# Side-chain substitutions in a minibinder against a polyhydroxyalkanoate synthesis regulator

The target was a bacterial polyhydroxyalkanoate synthesis regulator.

Target sequence: MLDLLKKTVLIGIGIASMTKDKIEELAKKIAEESKLSEEEGKKLVEDLLRQSDEARKHLESQVEKLVKNVLEKLDIPSREDLQKLENRIKKLENLNQGQGEQNNDS

Starting binder: SMTKEEFIAAIEQLNDALDELEGAINDLEASGNPAEEDKALVKSSAKILAVAAEYYVEEHEESPLKDDEELSRRLEAAKNRALRLLKRTL

The two are predicted to dock like this:
């Protein structure tokens, strides 16, 4: 079962960029060539479109993680990294304002 | 378009996955109480491999390599096998 999952995922990644129209076209060819009933063919199309959507979302998440990892290795801050740094600067500015008010005649 | 080497690699990957799928189907059919998650994986895998096989056949027919009889024969065989295995999972 694990080997089946690995090999199927690898092949699924290779076809994950297919449009919904292409998946529908291929699913109809499969239904005709396998002599599926109208109901079986309709379910096949719906199942494949759903699986493609979930695979694409998963792939987009993995690509997003990969891009972040590459930017980190190249020492390029992400938008999130810049936001964290900005928040840290604001905290430091608040501490200096507090000290400045103490040093000023209260 | 895919190169001849890319088509050969796709055929090999597809045949390897079809070997695993066939073994998994045989195991399910021999089991007295197969797990629901194993049945779902086998059914999902069969659909994905059938789509991939049809896609590669179509890519080959639209490519400059459409007259390569060895590629055509291997792709058609892999597709027909994928469809037979899919039918066993329905």
């Amino acid at each position: 079962m694990l080997d089946l999952l690995k090999k199927t995922v690898l092949i699924g990644i290779g076809i994950a960029s297919m449009t919904k129209d292409k998946i529908e076209e291929l699913a109809k060819k499969i239904a005709e060539e396998s002599k599926l009933s109208e109901e079986e063919g309709k379910k096949l199309v719906e199942d494949l479109l759903r699986q493609s959507d979930e695979a694409r979302k998963h792939l987009e998440s993995q690509v997003e993680k990969l891009v972040k990892n590459v930017l980190e290795k190249l020492d390029i801050p992400s938008r999130e990294d810049l936001q964290k740094l900005e928040n840290r600067i604001k905290k430091l500015e608040n501490l200096n304002q507090g000290q400045g008010e103490q040093n000023n005649d209260s | 378009s895919m190169t001849k080497e890319e088509f050969i690699a796709a055929i090999e990957q597809l045949n390897d996955a079809l070997d695993e799928l066939e073994g998994a189907i045989n195991d399910l059919e021999a089991s007295g109480n197969p797990a629901e998650e194993d049945k779902a994986l086998v059914k999902s895998s069969a659909k994905i491999l059938a789509v991939a096989a049809e896609y590669y056949v179509e890519e080959h027919e639209e490519s400059p390599l459409k007259d390569d009889e060895e590629l055509s024969r291997r792709l058609e065989a892999a597709k027909n096998r994928a469809l037979r295995l899919l039918k066993r999972t329905l």

Every structure and binding outcome here was predicted by computation, not measured.

## The helical face around target I30

Note on binder mutant L21P/A24L/L83D: predicted binding fell far below that of the starting design, which remained the current lead. The original residues had touched target L4, M1 and the I30–E33 patch, respectively, but the mutant could not be placed reliably. Proline may have disrupted helix 1, and aspartate may have repelled target E33.

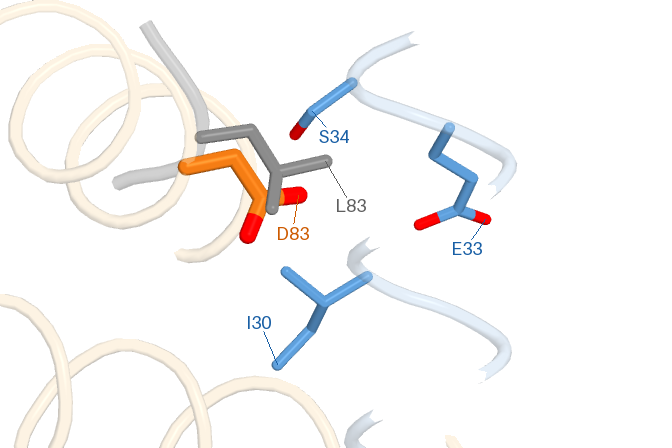
L83D laid onto the starting pose near target I30, E33 and S34, with the old side chain gray, the new orange and target residues blue. In every panel, a dashed line is a polar contact in that particular model; some don't hold up in repeat predictions, and the text doesn't count them.

The E54V/K79R mutant, built from the current lead, was the weaker predicted binder. Binder E54 had lain against target L26, K29 and I30, whereas the shorter valine reached only I30. Arginine lost the salt bridge from binder K79 to target E33. Either loss could have mattered.

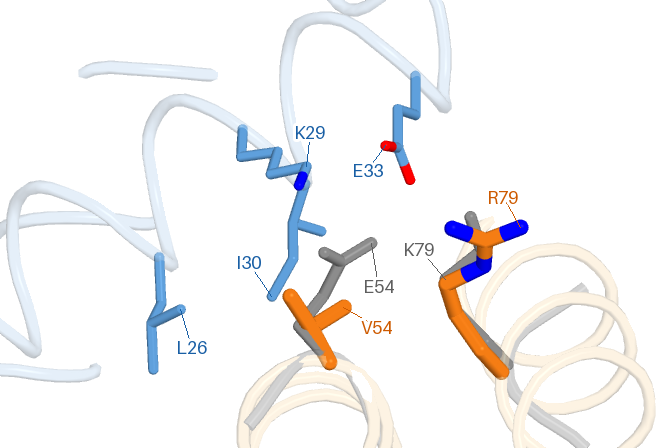
E54V/K79R beside target L26, K29, I30 and E33.

With L28V/V51L, modelled binding improved, and this mutant became the current lead. Binder L51 kept target I15, M18 and L48 and exchanged I30 for I23 and L26, while binder Y55 and Y56 gained target I15. Binder V28 only grazed target M1. Better filling of the hydrophobic pocket seemed the likelier explanation, although neither substitution was tested alone.

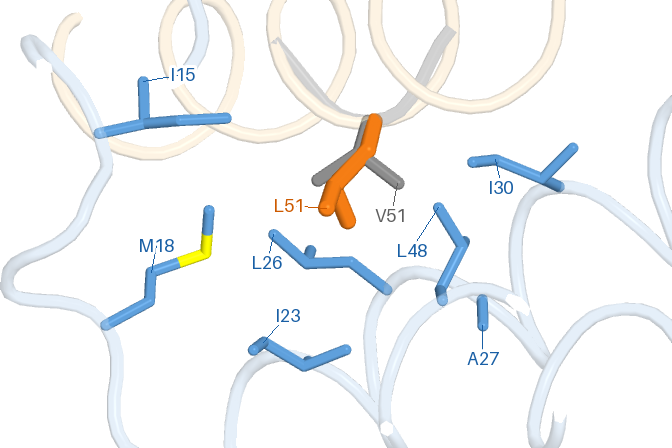
V51L among target I15, M18, I23, L26, I30 and L48.

On evaluation, L49I was predicted to bind more strongly and was carried forward. Leucine had rested on target I11, while isoleucine only brushed T8 and I11. Binder A17 gained target I11, but several other contacts disappeared, leaving the improvement unexplained.

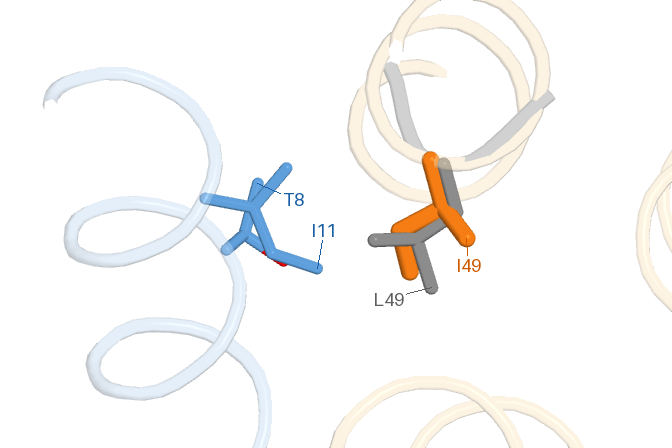
L49I near target T8 and I11.

Note on L51I: computed binding went down. Isoleucine touched target L26, A27 and I30 but gave up I15, M18, I23 and L48. These two side chains are equal in size, so the pocket apparently cared about shape: isoleucine branches next to the backbone, leucine one carbon farther out.

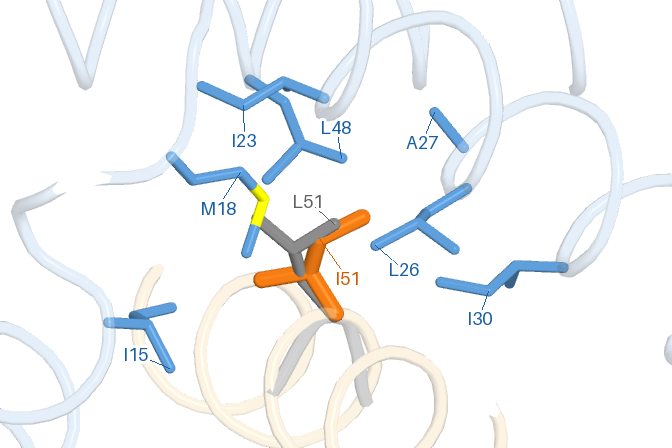
L51I among target I15, M18, I23, L26, A27, I30 and L48.

## Target D47, Q51 and the N-terminal stretch

Built from the current lead, K47Q/I48T/L83Q was the stronger predicted binder and replaced it. Binder Q47 traded a salt bridge with target D47 for hydrogen bonds to D47 and Q51. Binder T48 stayed against target T8 and also bonded to Q51. Binder Q83 exchanged packing on target I30 and E33 for hydrogen bonds to E33 and S34. Together, these neutral polar groups plausibly suited the polar border of the site.

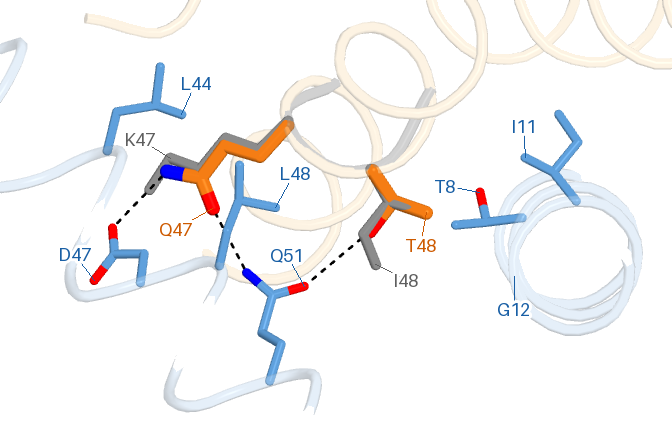
K47Q/I48T with target T8, L44, D47, L48 and Q51.

With D38G/V42L/S44T in place, binding was expected to be severely compromised. Binder G38 nearly lost target M1, L42 still touched it, and T44, like the serine before it, hardly reached target Q51. Contacts with target L5, I23 and K29 were also lost elsewhere. A flexible glycine or the added bulk may have unsettled helix 2.

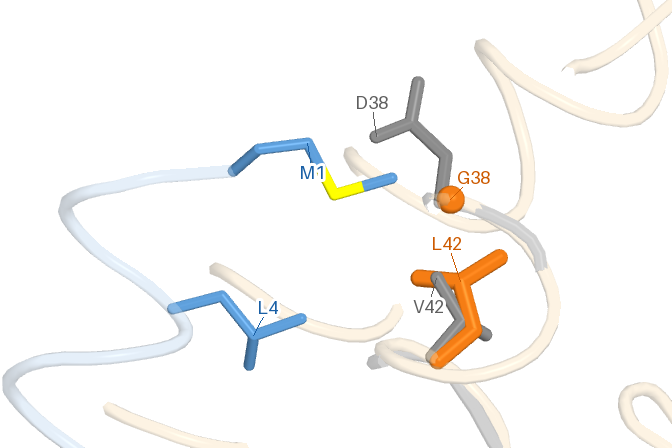
D38G/V42L near target M1 and L4.

When evaluated, I49K/A50G bound more weakly than the current lead in the prediction. Binder K49 hydrogen-bonded to target T8, but binder S45 lost both its bond and its packing there, so one interaction seemingly displaced another. Glycine, like alanine, scarcely met target I30, but it may have destabilized the helix.

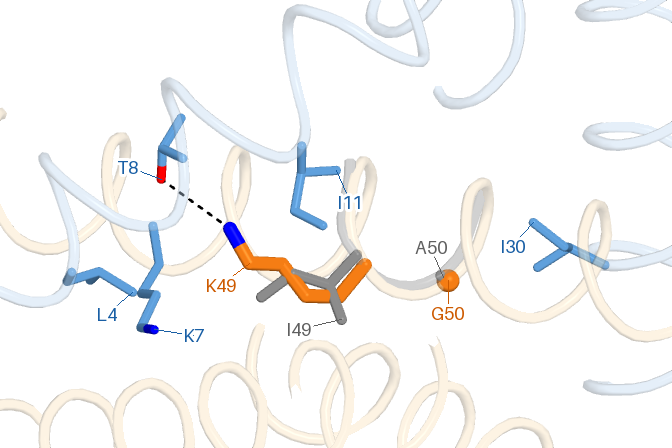
I49K/A50G with target T8, I11 and I30.

Note on A24D: predicted binding stayed about level, and the mutant was not kept. Aspartate retained alanine's contact with target M1, bonded to its backbone and reached target L4. The additions brought no clear benefit, perhaps because stripping water from a carboxylate is costly.

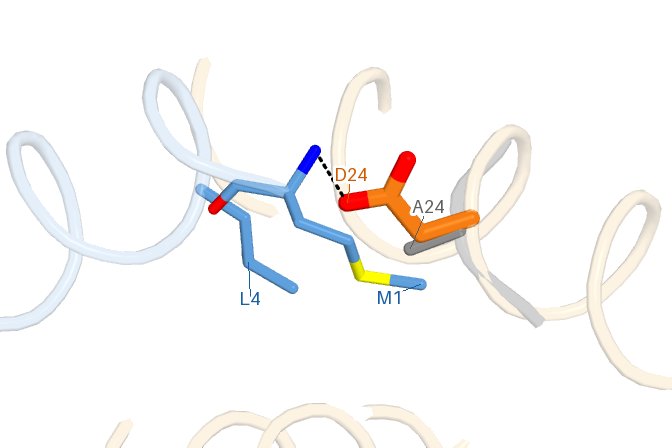
A24D beside target M1 and L4.

## The charged edges around target K7, K29 and D47

The D16E/K43I/E54L mutant was modelled as neither stronger nor weaker than the current lead, which stayed. Binder E16 added a salt bridge to target K7, and I43 lost a marginal contact with target D47. Binder L54 preserved the packing on target L26, K29 and I30, while binder E58 took over the salt bridge to K29.

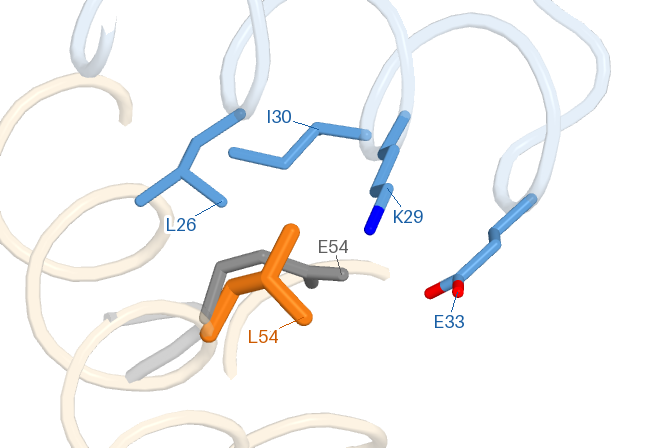
E54L against target L26, K29, I30 and E33.

With E54D/L86R, predicted binding was badly impaired. Aspartate, one carbon shorter than glutamate, lost the packing and the salt bridge at position 54 yet remained near the like charge of target E33. Binder R86 skimmed target S34 and L44 instead of I30, and binder Q47 lost its hydrogen bonds. Insufficient reach would fit the earlier valine result, although the arginine may have contributed.

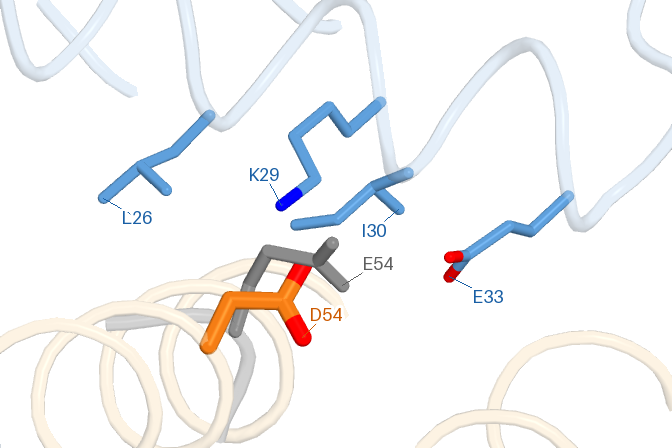
E54D near target L26, K29, I30 and E33.

Evaluation of L14W/E20K/E58I gave far weaker computed binding. Binder W14 made fuller contact with target I11, and K20 removed a repulsion with target D3 but sat beside the positive target K7. Binder I58 touched target K29 and forfeited the salt bridge to K22. The charge changes or the tryptophan's bulk could have been responsible.

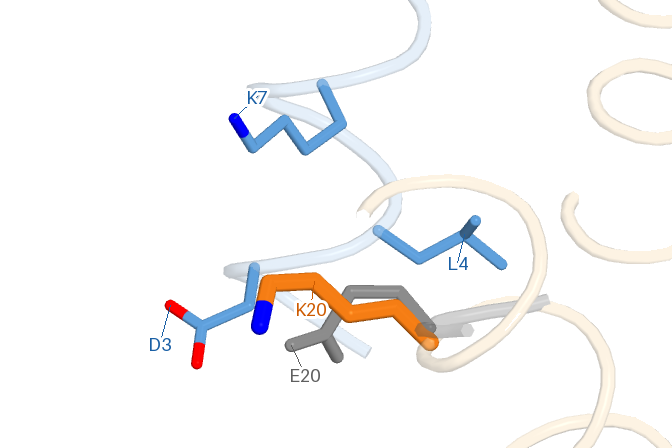
E20K beside target D3, L4 and K7.

Note on A24G/Q47E: expected binding hardly moved, so the current lead stood. Binder G24 largely let go of target M1. Binder E47 kept glutamine's packing and its bond to target Q51, but faced target D47 as a like charge instead of a bonding partner. The bond to D47 therefore looked dispensable.

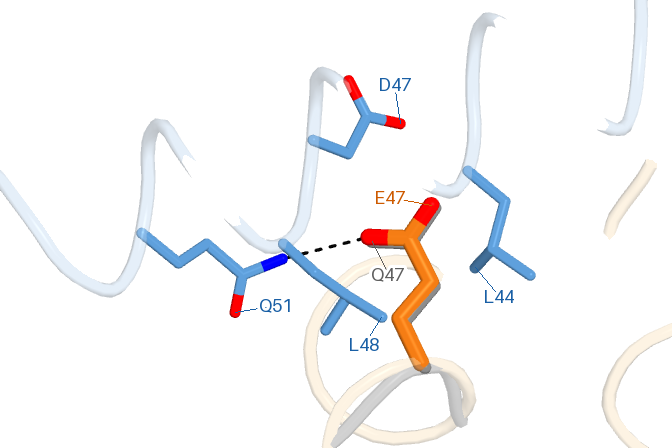
Q47E with target L44, D47, L48 and Q51.

E54L, built alone on the current lead, was about its equal in predicted binding and was set aside. Leucine again covered target L26, K29 and I30, and binder E58 again picked up the salt bridge. Reach appeared to matter more than charge at position 54.

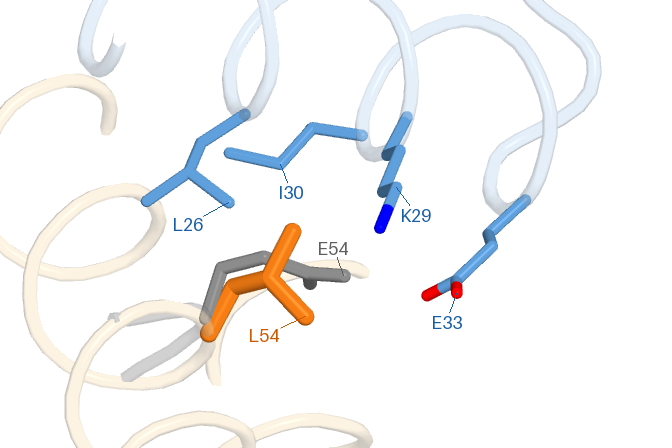
E54L beside target L26, K29, I30 and E33.

With E20Y, modelled binding was essentially untouched, and the current lead remained. Tyrosine lay against target D3, L4 and K7 as glutamate had, without the repulsion from D3, and binder D16 formed a salt bridge to target K7. That repulsion had apparently cost little.

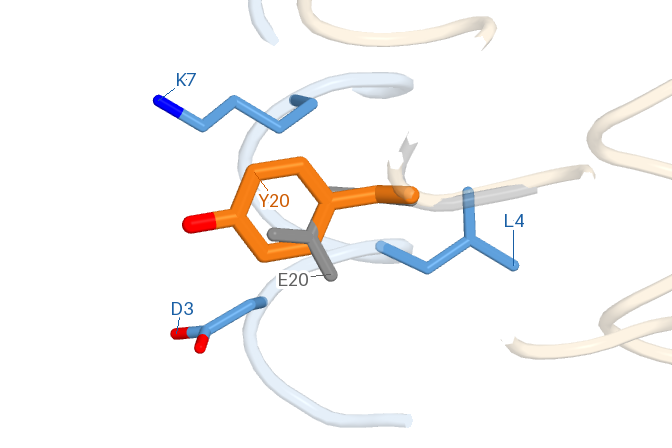
E20Y against target D3, L4 and K7.

## Target E33, S34 and the neighboring pocket

Once evaluated, D16I/Q83L/K87G was predicted to bind more weakly. Binder I16 still touched target K7, but L83 swapped the hydrogen bonds to target E33 and S34 for packing on I30 and E33. Binder G87 lost lysine's bond to the target S34 backbone. Giving up both holds on S34 was one plausible cause.

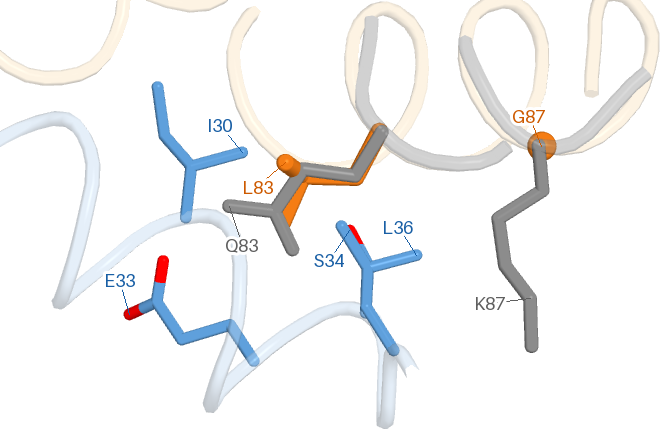
Q83L/K87G near target I30, E33, S34 and L36.

The T48I/E54M/Q83L mutant was computed to bind about as well as the current lead and was not adopted. Binder M54 kept the packing on target L26, K29 and I30. The two reversions removed hydrogen bonds to target Q51, E33 and S34, while binder S44 gained one to Q51. Unless methionine compensated, binder T48 and Q83 were not essential.

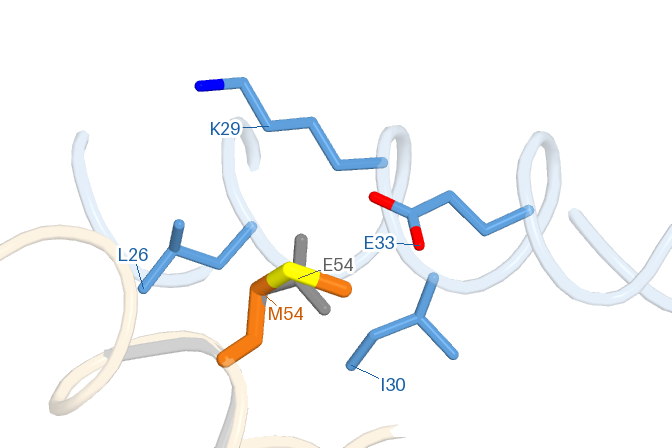
E54M against target L26, K29, I30 and E33.

With A24L/L51E/Y55F, predicted binding deteriorated sharply, and no dependable binding geometry emerged. Binder A24 had touched target M1, and binder L51 and Y55 had shared target I15, M18 and L26. Placing a charge in that hydrophobic pocket was the likeliest problem, though the other substitutions were not cleared; A24L appeared in both mutants that could not be placed.

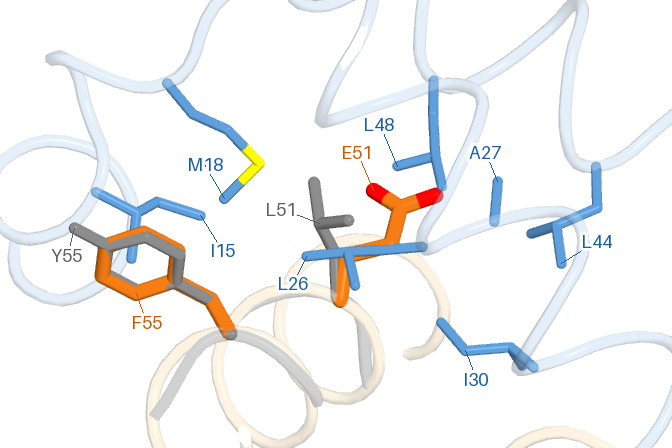
L51E/Y55F laid onto the current lead's pose among target I15, M18, L26, I30 and L48.

## The whole interface

The best design in the series carried L28V/K47Q/I48T/L49I/V51L/L83Q and was predicted to bind far better than the start, with a confidently modelled interface.

Final binder: SMTKEEFIAAIEQLNDALDELEGAINDVEASGNPAEEDKALVKSSAQTIALAAEYYVEEHEESPLKDDEELSRRLEAAKNRAQRLLKRTL

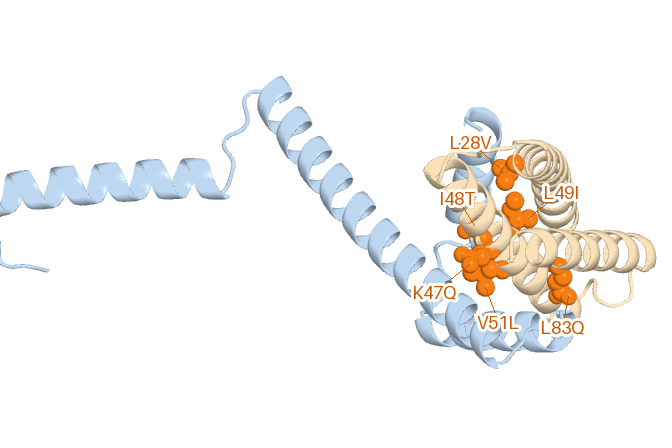
The final complex, with the target pale blue, the binder pale orange and side chains that differ from the start as orange spheres.

The predictions favored a hydrophobic center on binder helix 2. Leucine at 51 reached target I15, M18, I23, L26 and L48, with binder Y55 and Y56 alongside. Shape mattered position by position: leucine beat isoleucine at 51, and the reverse held at 49. Position 54 appeared to need enough length to span target L26, K29 and I30, which glutamate, leucine and methionine all supplied.

Around that center, the favored design was polar. Binder Q47, T48 and Q83 helped as a group, although each could be replaced in some combination. Binder S45, E58, K79 and K87 held target T8, K22, E33 and S34, respectively, and mutants that lost those links ranked lower. With the caveat that they were tested only alongside other substitutions, the predictions also argued against a charge at 51, short side chains at 54, proline at 21, and glycine at 38, 50 or 87.